The target was a DUF1905 domain-containing protein from Paucilactobacillus nenjiangensis, possibly represented here by a single domain, and the binder was a 122-residue nanobody.

Target sequence: MESKHFTYDTKIQQSEIGKGGAFVIFPFNIKAMFDKGRVKVNAKFDGVSYSGSVVNMGLKDNDGNVCYILGITKAIRKEIQKEIGDNVNVEVDVIP

Starting nanobody sequence: QVQLQESGGGLVQAGGSLRLSCAASGTIRNFILNGWYRQAPGKERELVAGIIFNGRIYYADSVKGRFTISRDNAKNTVYLQMNSLKPEDTAVYYCAVLVLSEDDSGEIYYYWGQGTQVTVSS

The site on the target combined strand residues, including Phe23, Ile25, Tyr50, Val55 and Ile69, with loops at Ser15 to Gly21 and Met57 to Lys60 and a helical edge at Lys74 and Ala75. Residues are numbered sequentially along each chain rather than by an antibody scheme, and all substitutions were in the nanobody. Every structure and binding outcome below was estimated by computation, and none was measured.

## Variant 1: positions 33 and 104

Leu33Tyr in CDR1 with Asp104Trp in CDR3 ranked far lower than the starting design. Leu33 had only grazed target Met57, whereas Asp104 had rested against target Thr73 and Lys74 and hydrogen-bonded to the backbone of Lys74 and Ala75. Tryptophan cannot accept such bonds, a plausible cost, but no reliable complex was predicted in which to examine either substitution.

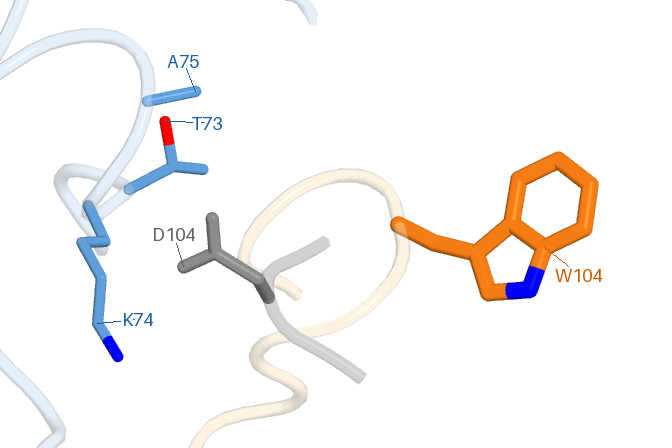
Asp104Trp, laid onto the earlier design's pose, is shown beside target Thr73, Lys74 and Ala75, with the old side chain gray, the new one orange and target residues blue. These views use one predicted model apiece and draw its polar contacts as dashes; the discussion ignores those that don't recur across predictions.

## Variant 2: positions 31, 32 and 106

The calculation strongly disfavored Phe31Pro, Ile32Thr and Gly106Ser together, and left their binding geometry uncertain. Phe31 had made backbone hydrogen bonds with target Glu16 and Ile17, Ile32 had packed against target Phe23 and Ile69, and the Gly106 backbone had bonded to target Tyr50. Proline lacks an amide hydrogen and threonine is more polar than isoleucine, so either could have disturbed the CDR1 contacts.

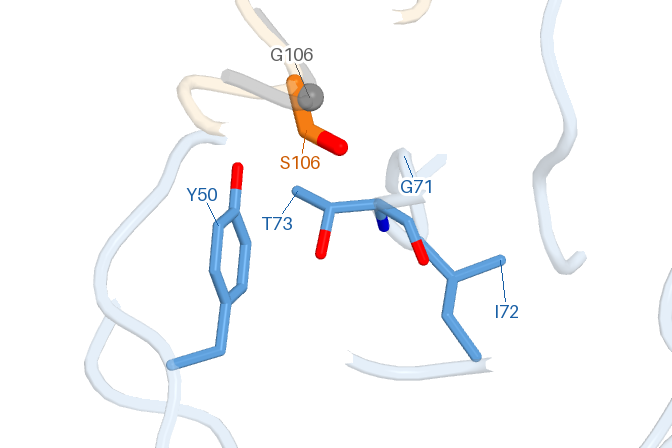
Gly106Ser is shown with target Tyr50, Gly71, Ile72 and Thr73.

## Variant 3: positions 53 and 109

Phe53Val in CDR2 and Tyr109Ile in CDR3 left computed binding about level. Phe53 had covered target Phe23, Ile25 and Met57, while the smaller valine kept Phe23 and met Ser15. Position 109 only brushed target Arg38 in either form. Neither aromatic ring appeared essential, though new contacts from nanobody Ile32 and Leu100 to target Ser15 may have compensated.

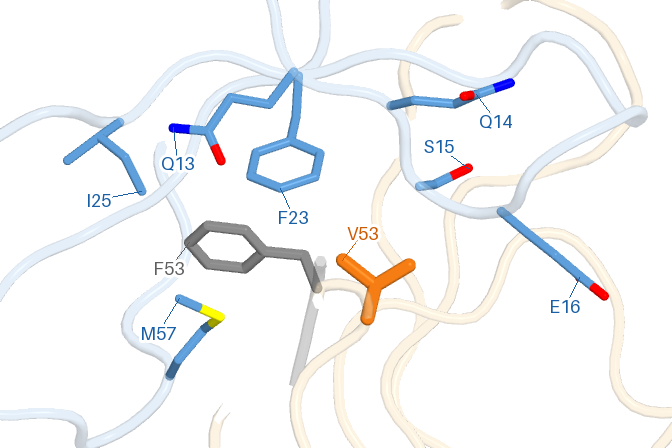
Phe53Val is shown with target Gln13 to Glu16, Phe23, Ile25 and Met57.

## Variant 4: positions 53 and 105

With Phe53Leu and Ser105Asn, computed binding went down sharply. Leu53 traded target Ile25 and Met57 for Leu59 and gained backbone bonds to Ser15 and Glu16, while Asn105 preserved the backbone bond to target Tyr50. Nanobody Ile32 and Leu98 lost target Phe23 and Ile69, respectively. That loosening may have mattered, but the contacts did not fully explain so large a fall.

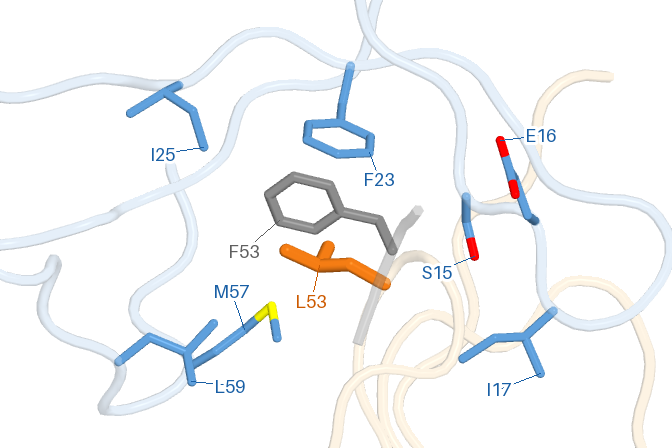
Phe53Leu is shown with target Ser15 to Ile17, Phe23, Ile25, Met57 and Leu59.

## Variant 5: positions 30, 31 and 108

Asn30Gln, Phe31Glu and Ile108Glu came out far behind in the prediction, with no dependable placement on the target. Positions 30 and 31 had both paired with the backbone of target Ile17, and Ile108 had lain against target Val55, Ile69 and Leu70. Burying a carboxylate in that nonpolar patch would probably be costly, and Glu31 might also have been repelled by target Glu16.

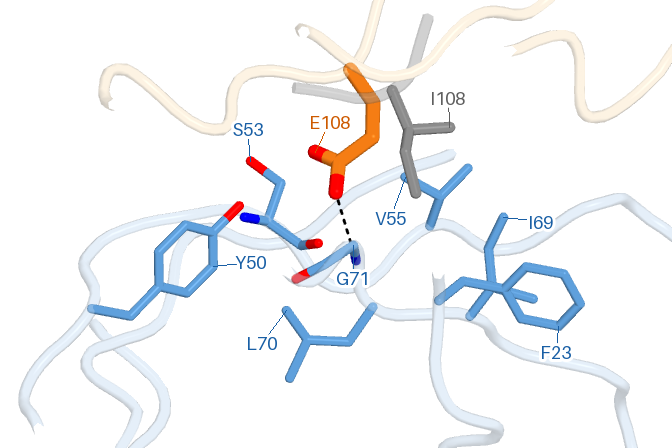
Ile108Glu is shown with target Phe23, Tyr50, Ser53, Val55 and Ile69 to Gly71.

## Variant 6: positions 30 and 54

Asn30Asp with Asn54Ile was predicted to weaken binding. Asp30 gave up backbone pairing with target Ile17 for side-chain bonds to Ser15 and the backbone of Gly18 and Lys19. Position 54, previously at the fringe of the site, gained a backbone bond to target Glu16. These added bonds did not explain the decline.

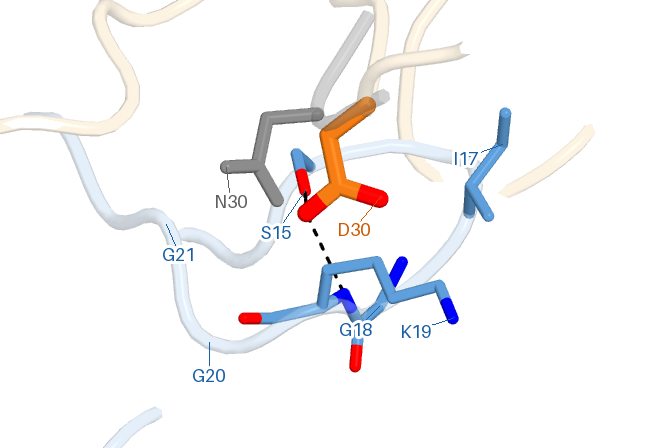
Asn30Asp is shown with target Ser15 and Ile17 to Gly21.

## Variant 7: positions 31 and 109

Phe31Trp and Tyr109Gln made no appreciable difference to the ranking. Trp31 lost the packing and backbone bonds that phenylalanine had made with target Glu16 and Ile17, and Gln109 remained marginal to target Arg38. The original contacts at position 31 therefore seemed dispensable in this combination.

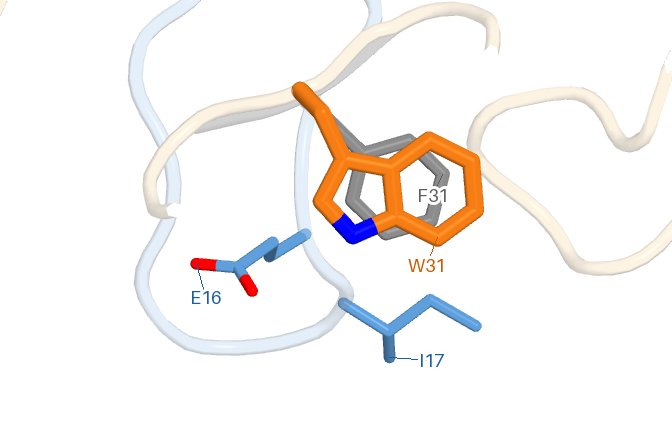
Phe31Trp is shown with target Glu16 and Ile17.

## Variant 8: positions 31 and 33

The pair Phe31Lys and Leu33Phe ranked lower than the starting design, still the best design so far. Lys31 of the nanobody kept a backbone bond with target Glu16 but formed no salt bridge and lost Ile17. Phe33 settled against target Met57, while nanobody Phe53 left both Met57 and Ile25. The added ring may simply have displaced existing packing.

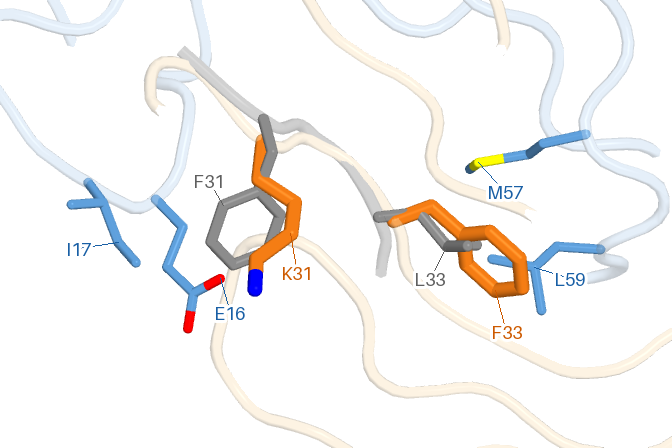
Phe31Lys and Leu33Phe are shown with target Glu16, Ile17, Met57 and Leu59.

## Variant 9: positions 53 and 106

Computed binding held steady with Phe53Trp and Gly106Ala. The indole retained target Phe23, Ile25 and Met57, reached Ser15 and Leu59, and hydrogen-bonded to Gln13. The alanine added packing against target Tyr50 and Gly71 to Thr73. Lost bonds from nanobody Gly55 to target Glu16 and from Asp104 to target Ala75 may have offset these gains.

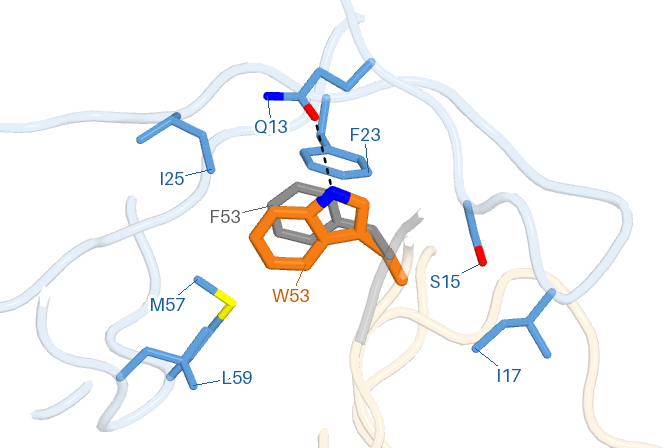
Phe53Trp is shown with target Gln13, Ser15, Ile17, Phe23, Ile25, Met57 and Leu59.

## Variant 10: positions 31, 104 and 110

Phe31Asn, Asp104Glu and Tyr110His were disfavored by the calculation. Asn31 kept only a backbone bond to target Glu16, and His110 lost the tyrosine's bonds to the backbone of target Asn56 and Met57. Glu104 preserved the charge but not the bonds to target Lys74 and Ala75, suggesting that the shorter reach of aspartate suited this helical edge.

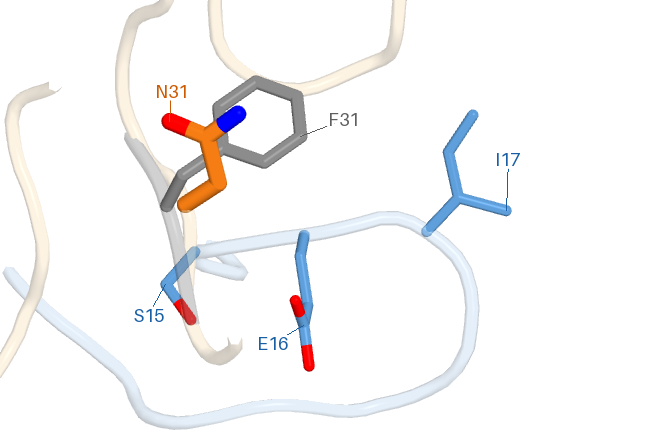
Phe31Asn is shown with target Ser15, Glu16 and Ile17.

## Variant 11: positions 29 and 55

Arg29Leu in CDR1 with Gly55Arg in CDR2 came out roughly even with the best design so far. Position 29 stayed peripheral to target Ile17. Arg55 kept the backbone bond to target Glu16 and added a salt bridge, perhaps worth little because water competes for exposed charges.

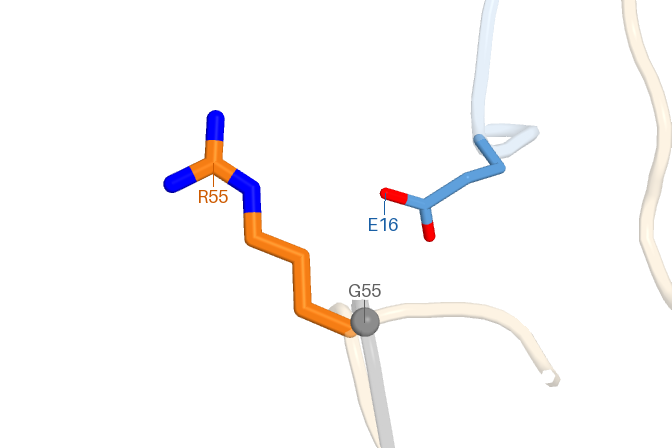
Gly55Arg is shown with target Glu16.

## Variant 12: positions 31 and 110

Computed binding went down with Phe31His and Tyr110Asn. His31 still packed against target Glu16 and Ile17 but lost the backbone bond to Ile17. Asn110 bonded to target Arg38 instead of Asn56 and Met57, and nanobody Leu98 lost target Ile69. Polar residues at position 31 had repeatedly accompanied declines, though never as the sole substitution.

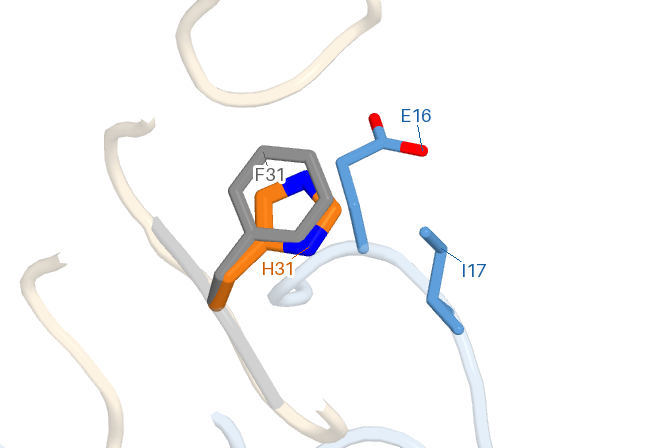
Phe31His is shown with target Glu16 and Ile17.

## Variant 13: positions 30, 53 and 108

Together, Asn30Asp, Phe53Trp and Ile108Leu were predicted to strengthen binding, and all three were carried forward. Asp30 moved from target Ile17 to Gly18 and the backbone of Gly20. Trp53 kept the phenylalanine's nonpolar partners and added bonds to target Gln13 and the Glu16 backbone. Leu108 held target Val55, Ile69 and the backbone bond to Arg38, but released Leu70. The first two substitutions had appeared earlier without benefit, which pointed to leucine or to the combination.

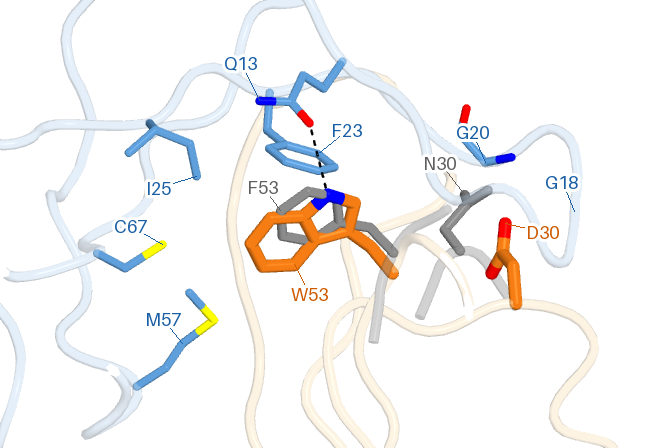
Phe53Trp and Asn30Asp are shown with target Gln13, Gly18, Gly20, Phe23, Ile25, Met57 and Cys67.

## Variant 14: positions 106 and 108

Gly106Ala with the reversion Leu108Ile fell behind variant 13 in the prediction. Ala106 added packing against target Gly71 to Thr73 and Ile108 regained target Leu70, but nanobody Asp104 lost its hold on target Thr73 and Lys74. Alanine beside a β-branched residue at 108 may have shifted this part of CDR3.

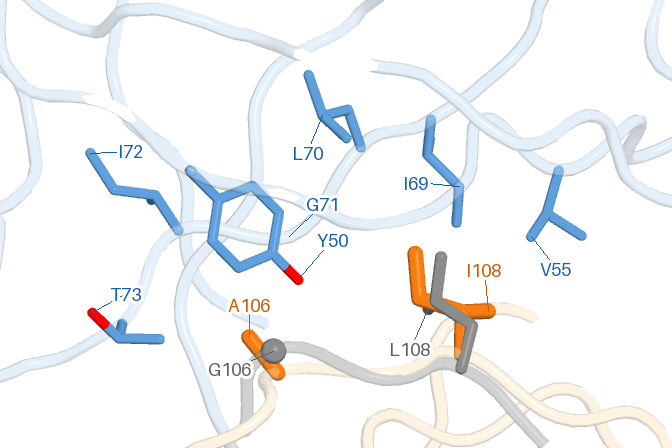
Leu108Ile and Gly106Ala are shown with target Tyr50, Val55 and Ile69 to Thr73.

## Variant 15: positions 53 and 110

Trp53Phe and Tyr110Asn ranked about the same as variant 13. Phe53 retained only target Phe23 and Ile25. Tyr110 had made little contact in variant 13, whereas Asn110 bonded to target Arg38 and packed against Met57. This and added packing from nanobody Leu98, Leu108 and Trp112 may have balanced the smaller ring.

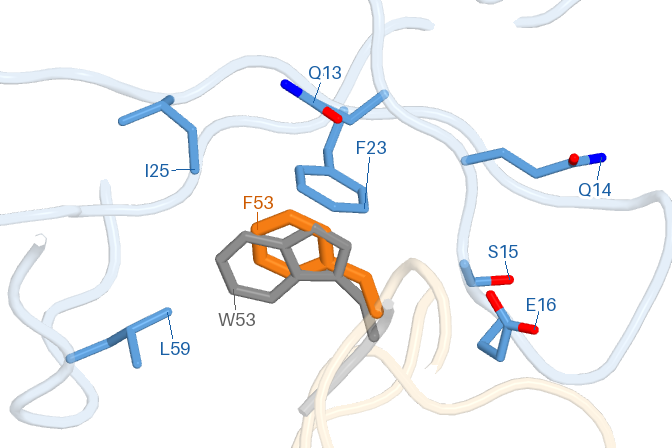
Trp53Phe is shown with target Gln13 to Glu16, Phe23, Ile25 and Leu59.

## Variant 16: positions 100, 106 and 110

The calculation disfavored the combination of Leu100Val, Gly106Ala and Tyr110Pro. Leu100 had spanned target Gly21 to Phe23, but valine reached only Gly21. Ala106 packed against target Tyr50 and Gly71 to Thr73 while losing its backbone bond, and Pro110 gained packing against target Arg38, Val55 and Met57. The shortened side chain at 100 was a plausible but unisolated cause.

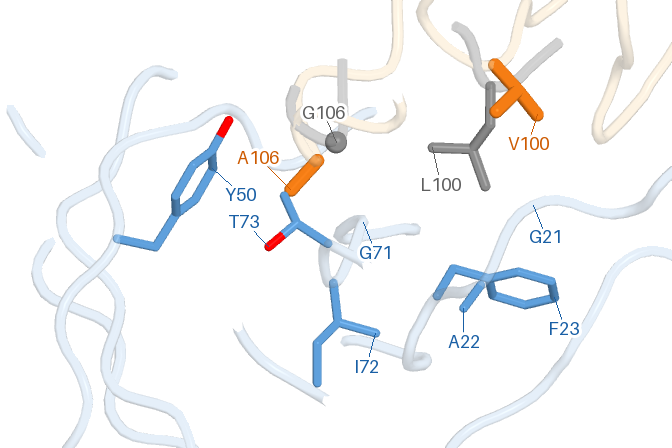
Leu100Val and Gly106Ala are shown with target Gly21 to Phe23, Tyr50 and Gly71 to Thr73.

## Variant 17: positions 31 and 110

Computed binding went up with Phe31Ile and Tyr110Pro, which were kept in the new best design so far. Ile31 preserved the packing against target Ile17 and the backbone bond to Ser15, and added backbone pairing with Ile17. Pro110 packed against target Met57, which the tyrosine had only skimmed. Nanobody Leu33 and Trp53 also gained target Leu59, although Trp53 lost Met57 and its bond to Gln13. Compact nonpolar side chains appeared to suit both target loops.

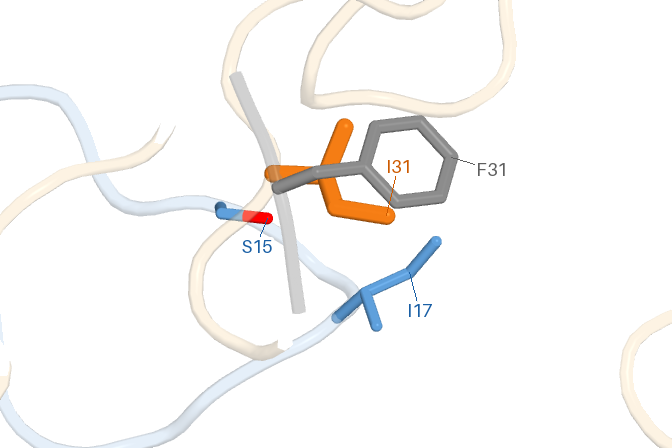
Phe31Ile is shown with target Ser15 and Ile17.

## Variant 18: positions 30 and 106

The reversion Asp30Asn with Gly106Ala ranked higher than variant 17, and both were retained. Asn30 kept the bonds to the backbone of target Ile17 and Lys19 and added pairing with Glu16, while the backbone bonds of nanobody Ile31 shifted to target Glu16. Ala106 packed against target Tyr50 and Gly71 to Thr73 without sacrificing its own backbone bond or the Asp104 contacts. Its earlier appearances had each lost one of these, which may explain the difference, though Asn30 could equally have contributed.

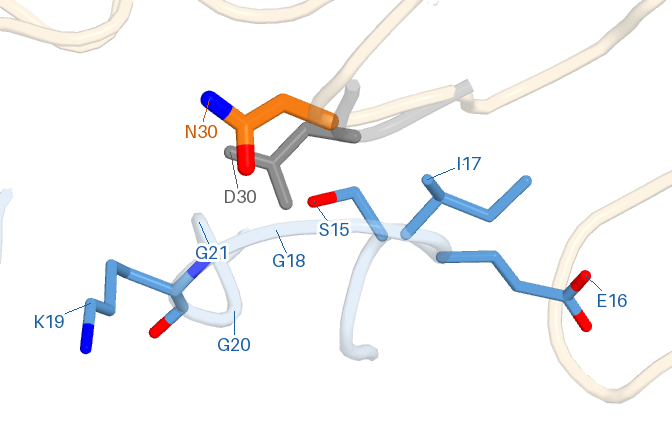
Asp30Asn is shown with target Ser15 to Gly21.

## Requirements of the site

Variant 18 was the best design overall, ranking far above the start with a confidently predicted interface. It carried Phe31Ile, Phe53Trp, Gly106Ala, Ile108Leu and Tyr110Pro.

Final nanobody sequence: QVQLQESGGGLVQAGGSLRLSCAASGTIRNIILNGWYRQAPGKERELVAGIIWNGRIYYADSVKGRFTISRDNAKNTVYLQMNSLKPEDTAVYYCAVLVLSEDDSAELYPYWGQGTQVTVSS

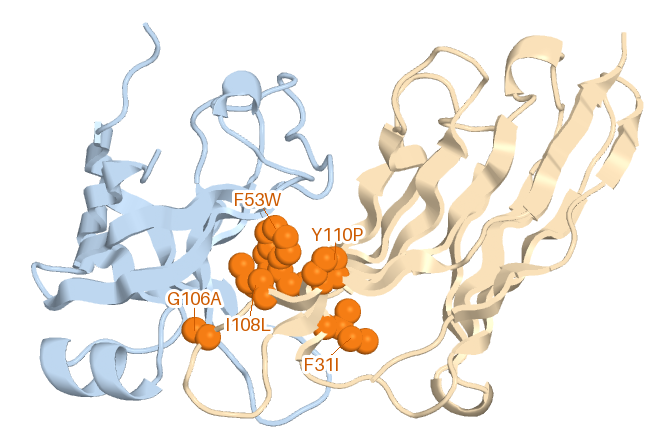
The whole final complex is shown with the target pale blue, the binder pale orange and side chains that differ from the start as orange spheres.

The predictions favored nonpolar coverage of target Phe23, Ile25, Val55, Met57, Leu59 and Ile69. Nanobody Ile32, Leu33, Trp53, Leu98, Leu100, Leu108 and Pro110 supplied much of it, supported by Tyr37, Leu47, Ile52, Tyr58 and Trp112. Position 53 tolerated several sizes, provided only that the accompanying substitutions were compatible, and position 109 seemed to matter little.

Around this core, the calculation favored backbone pairing with the target's Glu16 and Ile17 loop, best achieved with asparagine at nanobody position 30 and isoleucine at 31. It also favored aspartate at 104 against target Lys74 and Ala75, and a small residue at 106 beside target Tyr50, with alanine helpful only in context, if at all.

Disfavored variants carried proline or polar residues at 31, aromatic rings at 33, a shorter residue at 100, a longer one at 104 or a charge at 108. Because substitutions always came in groups, these were associations rather than isolated effects. Extra hydrogen bonds or a salt bridge did not reliably raise predicted binding, particularly when existing packing was given up.